In the site studied here, a strand of the target carries a glutamate, a negatively charged residue that shares the surface with isoleucine, leucine and tyrosine. A binder therefore has to offer polar partners and greasy surface side by side. The target is an archaeal cyclophilin-like domain-containing protein, and the sequence shown may be one domain of it. The binder is a nanobody. Everything below is computed, not measured: structures and outcomes alike are predictions, and the outcomes rest on how a model scores the interface.

Target sequence: MKYRVILETKDGVLAVLIIDGIKAPLCTSKLIGNIPSKCRVYRIGEGLVEIPLGASSILEKPTTRVEVGDVFYSPSTKSIYIALKSQRLTRRVTILGRLEHDEYLHTLRNLKEGLRVNIKVEAQ
Starting nanobody: QVKLEESGGGSVQAGGSLRLSCAASGHISRNNAMGWFRQVPGKEREGVARIERAGGTPWYADSVRDRFTISQDNAKNTVYLQMNSLKLEDTAIYYCTLVHLLLVPSEDGFQVWGQGTQVTVSS

In silico complex, binder last:
């Protein structure tokens, strides 16, 4: 089952994440259970957007390689990330899904630090 | 932006001790690690010690294990390097650094460096 997770600012939709409950059912269940939520998001170098939701979860089909547009969870940081470039990470992570459209990458690459977002799941 | 301010360097006789400090300012979270590198002129920088802000076992280079201790005071956003039983080969410029836990620094990672502080060990 796929979920549309919407990151929303005062100025409109920042990005939409497609989270795939088949790829990582336990992490997906944990993530969806903590939504709706609010947090500040951060651009980390040129490679990541950090979404610090603080939920504890586990590794599922772990990898150290992410591709541009991937959405993943790190148990080391208890945070969700959007990959802004393809790269190898220092730790294993769980792939959750992807950005809905690559057009969101432009805005995310120019993200102001600490931007407040509302996070919600779109009803099916 | 994060800024790093190092202090505590200087000259000491072999067998002596020094304590380095590195204060960080700006946005620092549990998802960062801080550490120390050193550089002898004409050589590449080498890692000395690293500690994750969220906790865990510090890492040390083999050449300093059991002589150096890294520690942190998270209320002050400061890391320390206690250097005991100093040897002539410990003479170097010591750099504080801060990185994000997930990023590989040499591969376009988030990494911040201090300006460096000189440690000179004499006989």
């Amino acid at each position: 089952m796929k979920y549309r997770v919407i990151l929303e600012t005062k100025d409109g939709v920042l990005a939409v994440l497609i989270i795939d409950g088949i790829k990582a059912p336990l992490c997906t269940s944990k993530l969806i259970g903590n939504i709706p939520s609010k947090c500040r998001v951060y651009r980390i170098g040129e490679g990541l957007v950090e979404i610090p939701l603080g939920a504890s979860s586990i590794l599922e089909k772990p990898t150290t390689r992410v591709e541009v547009g991937d959405v993943f969870y790190s148990p080391s940081t208890k945070s969700i990330y959007i990959a802004l470039k393809s790269q190898r990470l220092t730790r294993r992570v769980t792939i959750l899904g992807r950005l809905e459209h690559d057009e969101y990458l432009h805005t995310l690459r120019n993200l102001k630090e600490g931007l407040r977002v509302n996070i919600k799941v779109e009803a099916q | 932006q994060v800024k790093l301010e190092e202090s505590g360097g200087g000259s000491v006789q072999a067998g002596g001790s020094l304590r380095l400090s590195c204060a960080a300012s700006g946005h620092i979270s549990r998802n960062n690690a801080m550490g120390w590198f050193r550089q002898v002129p004409g050589k590449e920088r080498e890692g000395v010690a690293r500690i994750e802000r969220a906790g865990g076992t510090p890492w040390y280079a083999d050449s300093v294990r059991d002589r150096f201790t890294i520690s942190q005071d998270n209320a002050k956003n400061t890391v320390y390097l206690q250097m005991n039983s100093l040897k002539l080969e410990d003479t170097a410029i010591y750099y504080c650094t801060l990185v994000h836990l997930l990023l590989v620094p040499s591969e376009d990672g988030f990494q911040v460096w201090g300006q460096g502080t000189q440690v000179t060990v004499s006989s």

Residues are numbered sequentially along each chain, not by an antibody scheme. The glutamate is the target's Glu50. In the starting model, binder residues Asn31 (CDR1) and His100 (CDR3) both hydrogen-bond to it, and His100 also packs on target Ile44 and Tyr81. CDR3 supplies most of the remaining interface. Its Leu102 lies against target Leu48, Ser74, Tyr81 and Arg91, while its backbone pairs with that of target Thr90. Nearby, Leu103 covers Ile44 and Leu48, and Phe110 covers Ile44 and Gly45. Salt bridges join binder Glu52 to target Arg91 and binder Asp108 to target Lys85.

The first variant carries Leu101→Tyr in CDR3, and it is far inferior to the starting design by the score. In the start, the backbone of Leu101 hydrogen-bonds to target Thr90. With tyrosine the model gives no pose firm enough to read, so the fate of that bond is unknown. A bulky aromatic ring may simply be hard to fit here. The starting design remains the reference.

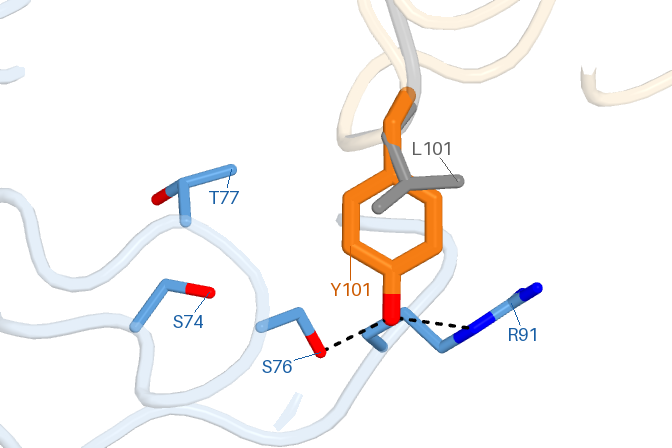
Leu101→Tyr beside target Ser74, Ser76, Thr77 and Arg91, with the old side chain in gray, the new one in orange and the target's residues in blue. Throughout, dashed lines are the polar contacts of just the one model drawn; a bond that most other predictions lack is treated as absent in the text.

The next variant has Leu101→Ala at the same position. Its predicted affinity decreases, though less drastically than with tyrosine. The backbone hydrogen bond to target Thr90 survives, so that bond alone does not secure the result. Alanine offers much less nonpolar surface than leucine, which probably contributes to the loss. The starting design still stands.

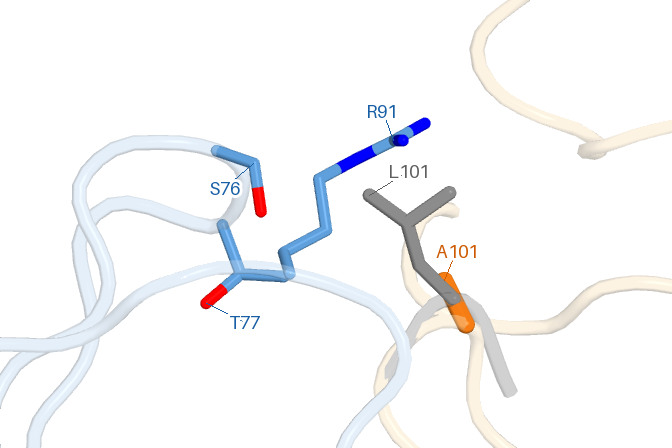
Leu101→Ala, shown with target Ser76, Thr77 and Arg91.

Leu101→Ile/Val104→Pro changes two CDR3 residues of the starting design, and the modelled interface improves. Ile101 now packs on target Thr77 and keeps the backbone hydrogen bond to Thr90; Pro104 rests on Thr90 just as Val104 did. The added packing by isoleucine is a plausible source of the gain, but the two mutations arrive together and their shares cannot be separated. This variant becomes the best design so far.

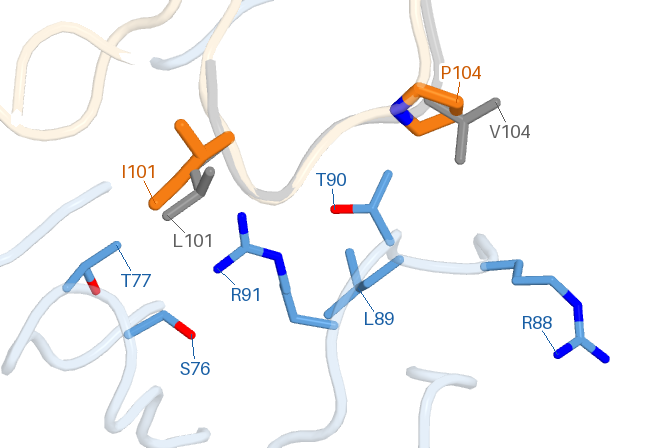
Leu101→Ile and Val104→Pro near target Ser76, Thr77, Arg88, Leu89, Thr90 and Arg91.

Leu102→Val/Leu103→Arg, again in CDR3, is computed to be highly unfavorable against the best design so far. Before the change, Leu102 packs on target Ser74, Tyr81 and Arg91 and its backbone bonds to Thr90, while Leu103 covers target Leu48. Neither new residue has a reliable modelled position. Arginine brings a charge to a spot where leucine met a nonpolar partner, a likely handicap, but the pair cannot be untangled. The mutations are not kept.

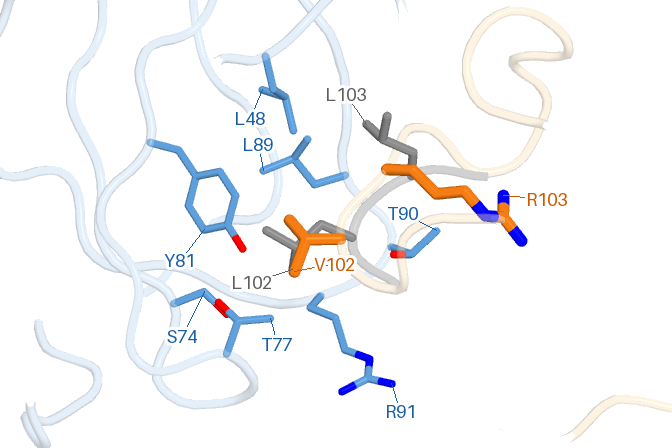
Leu102→Val and Leu103→Arg against target Leu48, Ser74, Thr77, Tyr81, Leu89, Thr90 and Arg91.

Leu103→Gly/Gly109→Asp leaves computed binding about level with the best design so far. Glycine gives up the packing on target Leu48, though its backbone now hydrogen-bonds to Thr90, and binder Phe110 moves onto Leu48. Asp109, where glycine only grazed target Gly45 and Glu46, forms a salt bridge with Lys85. Opposite charges make that contact sensible, and it may offset the lost leucine. The best design so far is unchanged.

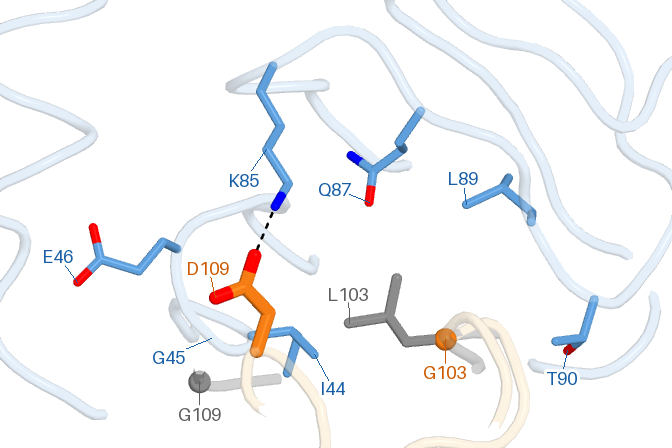
Leu103→Gly and Gly109→Asp around target Ile44, Gly45, Glu46, Lys85, Gln87, Leu89 and Thr90.

Ser106→Thr/Gly109→Thr/Phe110→Tyr, all in the later part of CDR3, makes no real difference to the score. Position 106 has no lasting contact with the target before or after. Thr109 loses glycine's slight touch on target Gly45 and Glu46, and Tyr110 loses the packing of Phe110 on Lys85. These contacts seem to carry little weight in the model, at least when they are lost together. The variant is not carried forward.

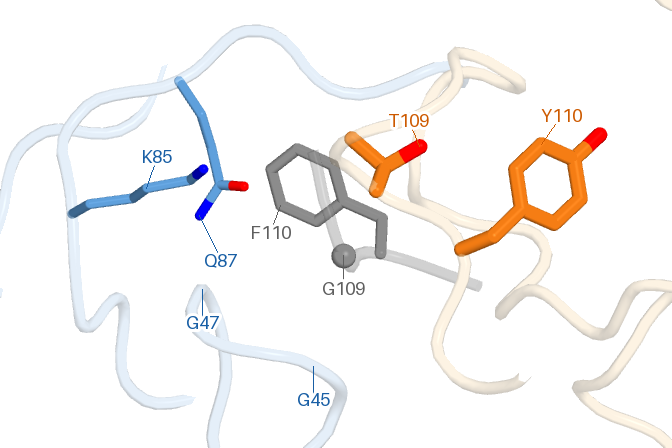
Gly109→Thr and Phe110→Tyr by target Gly45, Gly47, Lys85 and Gln87.

His100→Phe/Leu102→Phe puts two aromatic rings into CDR3, and predicted affinity decreases sharply. In the best design so far, His100 packs on target Ile44 and Tyr81 and hydrogen-bonds to Glu50 and Tyr81; Leu102 packs on Ser74, Tyr81 and Arg91. The new poses are too uncertain to interpret. Phenylalanine's side chain cannot form histidine's hydrogen bonds, which may be part of the problem, but the variant does not say which mutation does more harm. Both original residues stay.

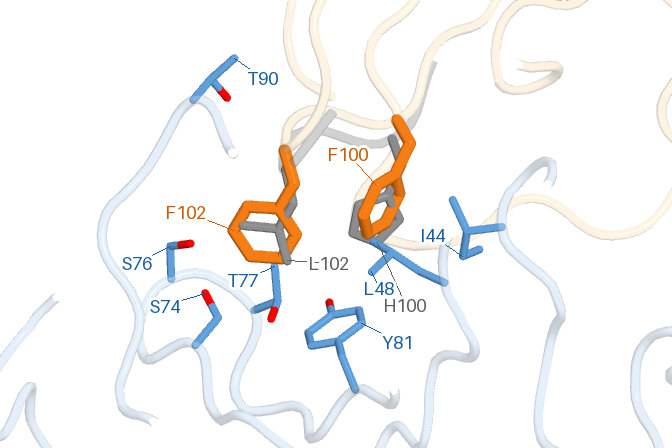
His100→Phe and Leu102→Phe with target Ile44, Leu48, Ser74, Ser76, Thr77, Tyr81 and Thr90.

Asn32→Leu is a single mutation in CDR1, and it is superior by the score. Asn32 has no steady contact with the target, and Leu32 adds only a light touch on Ile44. Around it, binder Ser29 now packs on target Tyr42 and hydrogen-bonds to Glu50, while binder His27 shifts from Tyr42 to Arg40. Leucine's nonpolar character suits Ile44, although so slight a contact hardly explains the improvement by itself. This variant is the new best design so far.

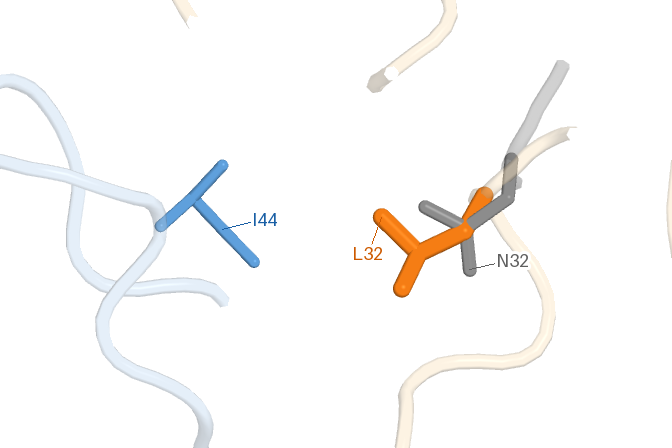
Asn32→Leu facing target Ile44.

Asn31→Gln/Leu103→Arg joins a CDR1 mutation to one in CDR3, and the modelled interface deteriorates severely. Asn31 had been hydrogen-bonded to target Glu50 and Ser79 and packed on Glu50 and Thr77; Leu103 had packed on Leu48. No trustworthy placement emerges for either replacement. Arginine is again charged where a nonpolar side chain sat, but glutamine's longer side chain could also contribute. The best design so far keeps Asn31 and Leu103.

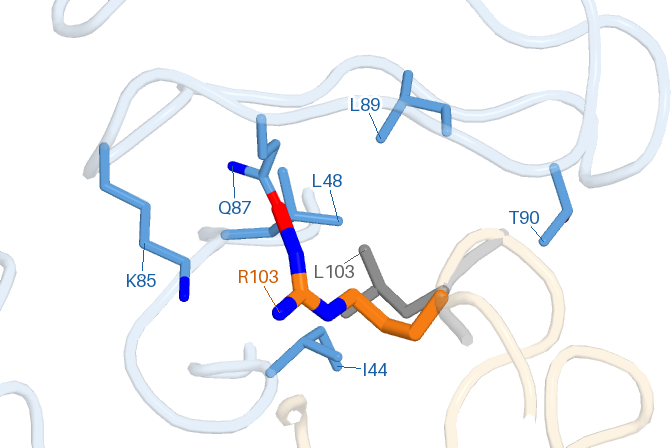
Leu103→Arg near target Ile44, Leu48, Lys85, Gln87, Leu89 and Thr90.

Asp108→Asn, a single CDR3 mutation, is computed to be strongly unfavorable. The backbone of Asp108 hydrogen-bonds to target Lys85, whereas Asn108 makes only passing contact with Gly45, Glu46 and Lys85. Farther away, Ser29 loses its contacts with Tyr42 and Glu50, and His27 leaves Arg40. Asparagine lacks the negative charge that aspartate presents near the positive lysine, a reasonable explanation for at least some of the drop. Asp108 is retained.

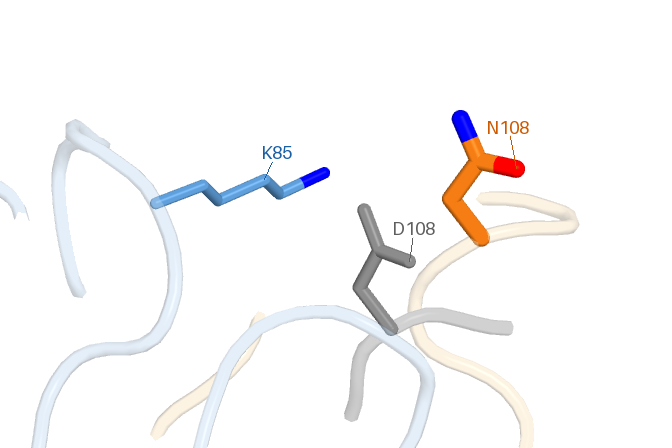
Asp108→Asn at target Lys85, with the old binder laid onto the new pose.

Ala33→Ile/Val99→Gly/Gln111→Phe combines one CDR1 mutation with two in CDR3, and computed binding goes up markedly. Positions 33 and 99 lack steady target contacts both before and after. Gln111 also lacked one, but Phe111 packs on target Ile44 and Gly45. Some contacts disappear, among them Leu103 on Leu48 and the backbone bond from Asp108 to Lys85. The new aromatic packing is the clearest visible gain, yet the three mutations are not tested apart. Together they define the new best design so far.

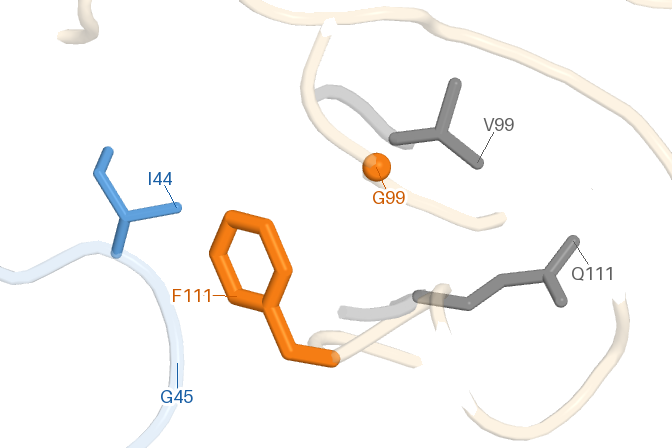
Val99→Gly and Gln111→Phe, with target Ile44 and Gly45.

Ser29→Tyr in CDR1 is inferior by the score. This is puzzling, because Tyr29 keeps serine's packing on target Tyr42 and hydrogen bond to Glu50, and adds packing on Glu50. His27 exchanges Arg40 for Tyr42, and framework residue Val2 loses its contact with target Glu113. The contacts do not account clearly for the decline; tyrosine's extra bulk may carry a cost they do not reveal. Ser29 remains.

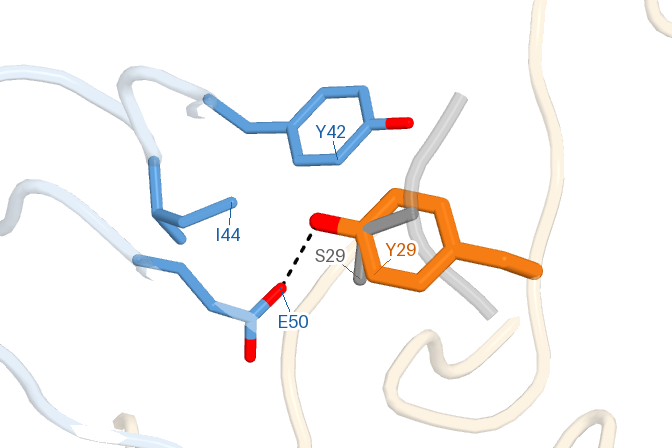
Ser29→Tyr beside target Tyr42, Ile44 and Glu50.

Ser29→Phe/Leu103→Ser is far less favorable in the model than the best design so far. Phe29 packs on target Tyr42 and Ile44 but loses the hydrogen bond to Glu50. Ser103 keeps only a faint touch on Thr90, where leucine also brushed Ile44, Leu48 and Gln87. Pro104 loses its packing on Thr90 as well. A polar side chain replaces a nonpolar one at 103 while the reverse happens at 29, so either could hurt. Neither mutation is kept.

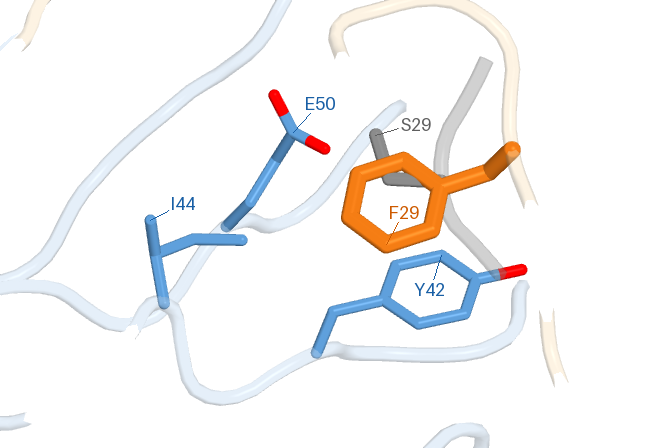
Ser29→Phe by target Tyr42, Ile44 and Glu50.

Ile101→Arg returns to CDR3, and predicted affinity holds steady. Arg101 still packs on target Ser76 and Thr77, and its backbone still bonds to Thr90. Its side chain adds a hydrogen bond to the backbone of Ser76, but it also sits near Arg91, another positive charge. The new bond and the like-charge repulsion may roughly cancel. The best design so far keeps isoleucine.

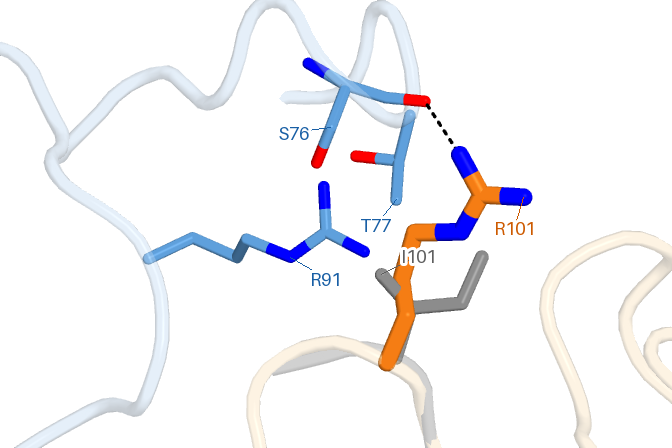
Ile101→Arg among target Ser76, Thr77 and Arg91.

Leu32→Ile/Ile101→Val makes small changes in CDR1 and CDR3, and the score barely moves. Ile32 loses leucine's light touch on target Ile44. Val101 gives up packing on Ser76 and Thr77, rests on Arg91 instead, and keeps the backbone bond to Thr90. All these side chains are nonpolar and similar in size, which fits the flat result. The best design so far is not replaced.

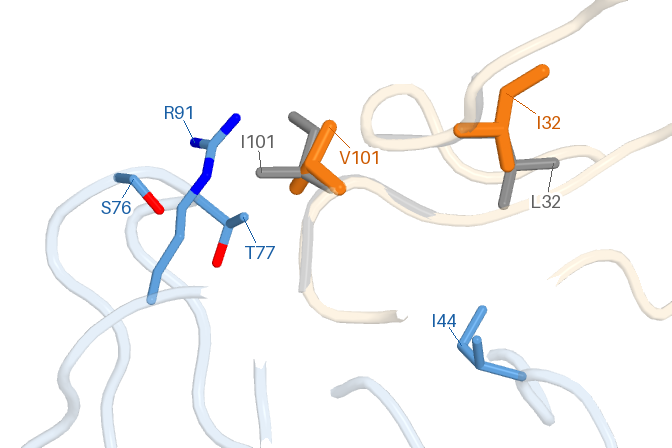
Leu32→Ile and Ile101→Val close to target Ile44, Ser76, Thr77 and Arg91.

Ser29→Gly/Pro104→Phe/Phe111→Gln alters CDR1 and both ends of the CDR3 contact region, and the modelled interface deteriorates greatly. Gly29 loses contact with target Tyr42 and Glu50, and Gln111 loses the packing on Ile44 and Gly45. Phe104 trades packing on Thr90 for a backbone hydrogen bond to it. Losing the aromatic side chain at 111 is a likely contributor, but the mutations cannot be ranked. All three original residues stay.

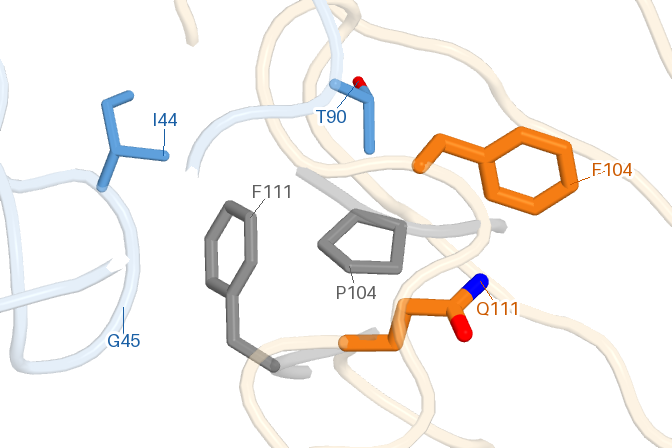
Pro104→Phe and Phe111→Gln at target Ile44, Gly45 and Thr90.

Ser29→Phe, now on its own, is computed to be unfavorable. Phe29 still packs on target Tyr42, but the hydrogen bond to Glu50 is gone, as are Val2's contact with Glu113 and His27's with Arg40. Losing a polar partner for Glu50 may matter, though tyrosine kept that bond and also scored lower. The decline is milder than when Leu103→Ser came along, which suggests that the serine at 103 adds harm of its own. Ser29 is kept.

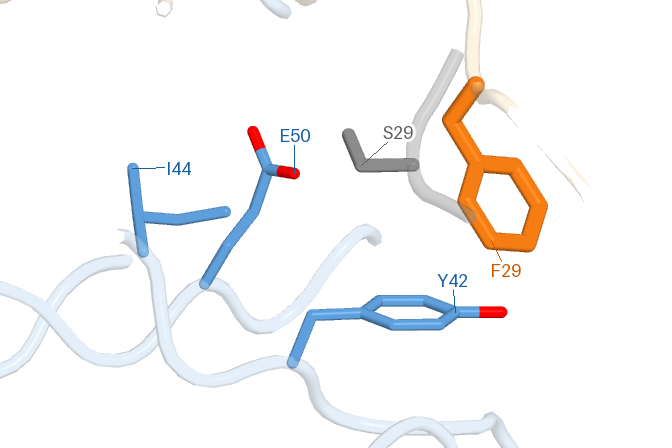
Ser29→Phe with target Tyr42, Ile44 and Glu50.

The overall best is therefore the variant that introduced Ala33→Ile/Val99→Gly/Gln111→Phe, which also carries Leu101→Ile, Val104→Pro and Asn32→Leu. It is far superior to the starting design by the score, and its interface is modelled with confidence.

Best design: QVKLEESGGGSVQAGGSLRLSCAASGHISRNLIMGWFRQVPGKEREGVARIERAGGTPWYADSVRDRFTISQDNAKNTVYLQMNSLKLEDTAIYYCTLGHILLPPSEDGFFVWGQGTQVTVSS

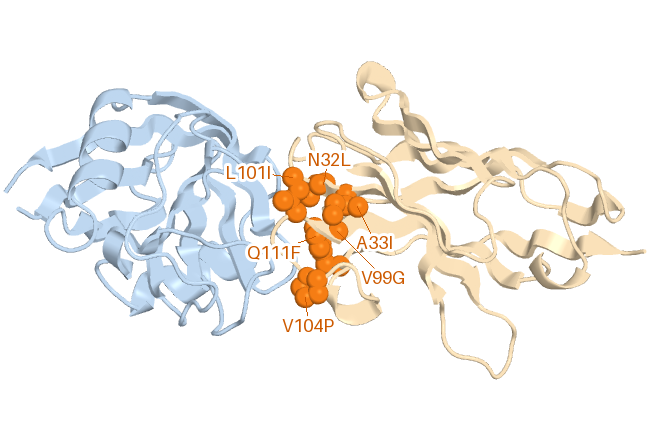
The whole complex, with the target in pale blue, the nanobody in pale orange and the side chains that differ from the start as orange spheres.

The predictions favor a binder that meets target Glu50 with compact polar groups: Asn31, His100 and a small serine at 29, where both larger aromatics score lower. Around Ile44 and Gly45 they favor nonpolar surface, with phenylalanine at 111 the strongest candidate, though it was only ever changed alongside other residues. Leu102 fills the area by Ser74, Tyr81 and Arg91 while its backbone pairs with Thr90; both replacements there came with second mutations and scored far lower, so leucine is the safer choice.

Position 101 wants a medium-sized nonpolar side chain. Isoleucine and valine serve, arginine is tolerated, alanine is too small and tyrosine fares worst. Proline at 104 goes with a gain, but its own share is unknown. Leucine is a sensible default at 103: arginine appears only in strongly unfavorable pairs, and serine seems harmful, yet glycine was tolerated beside a new aspartate at 109. Near Lys85, a negative charge at 108 is worth keeping. The main things to avoid are aromatic bulk at 29 or 101, a positive charge at 103 and loss of the acid at 108.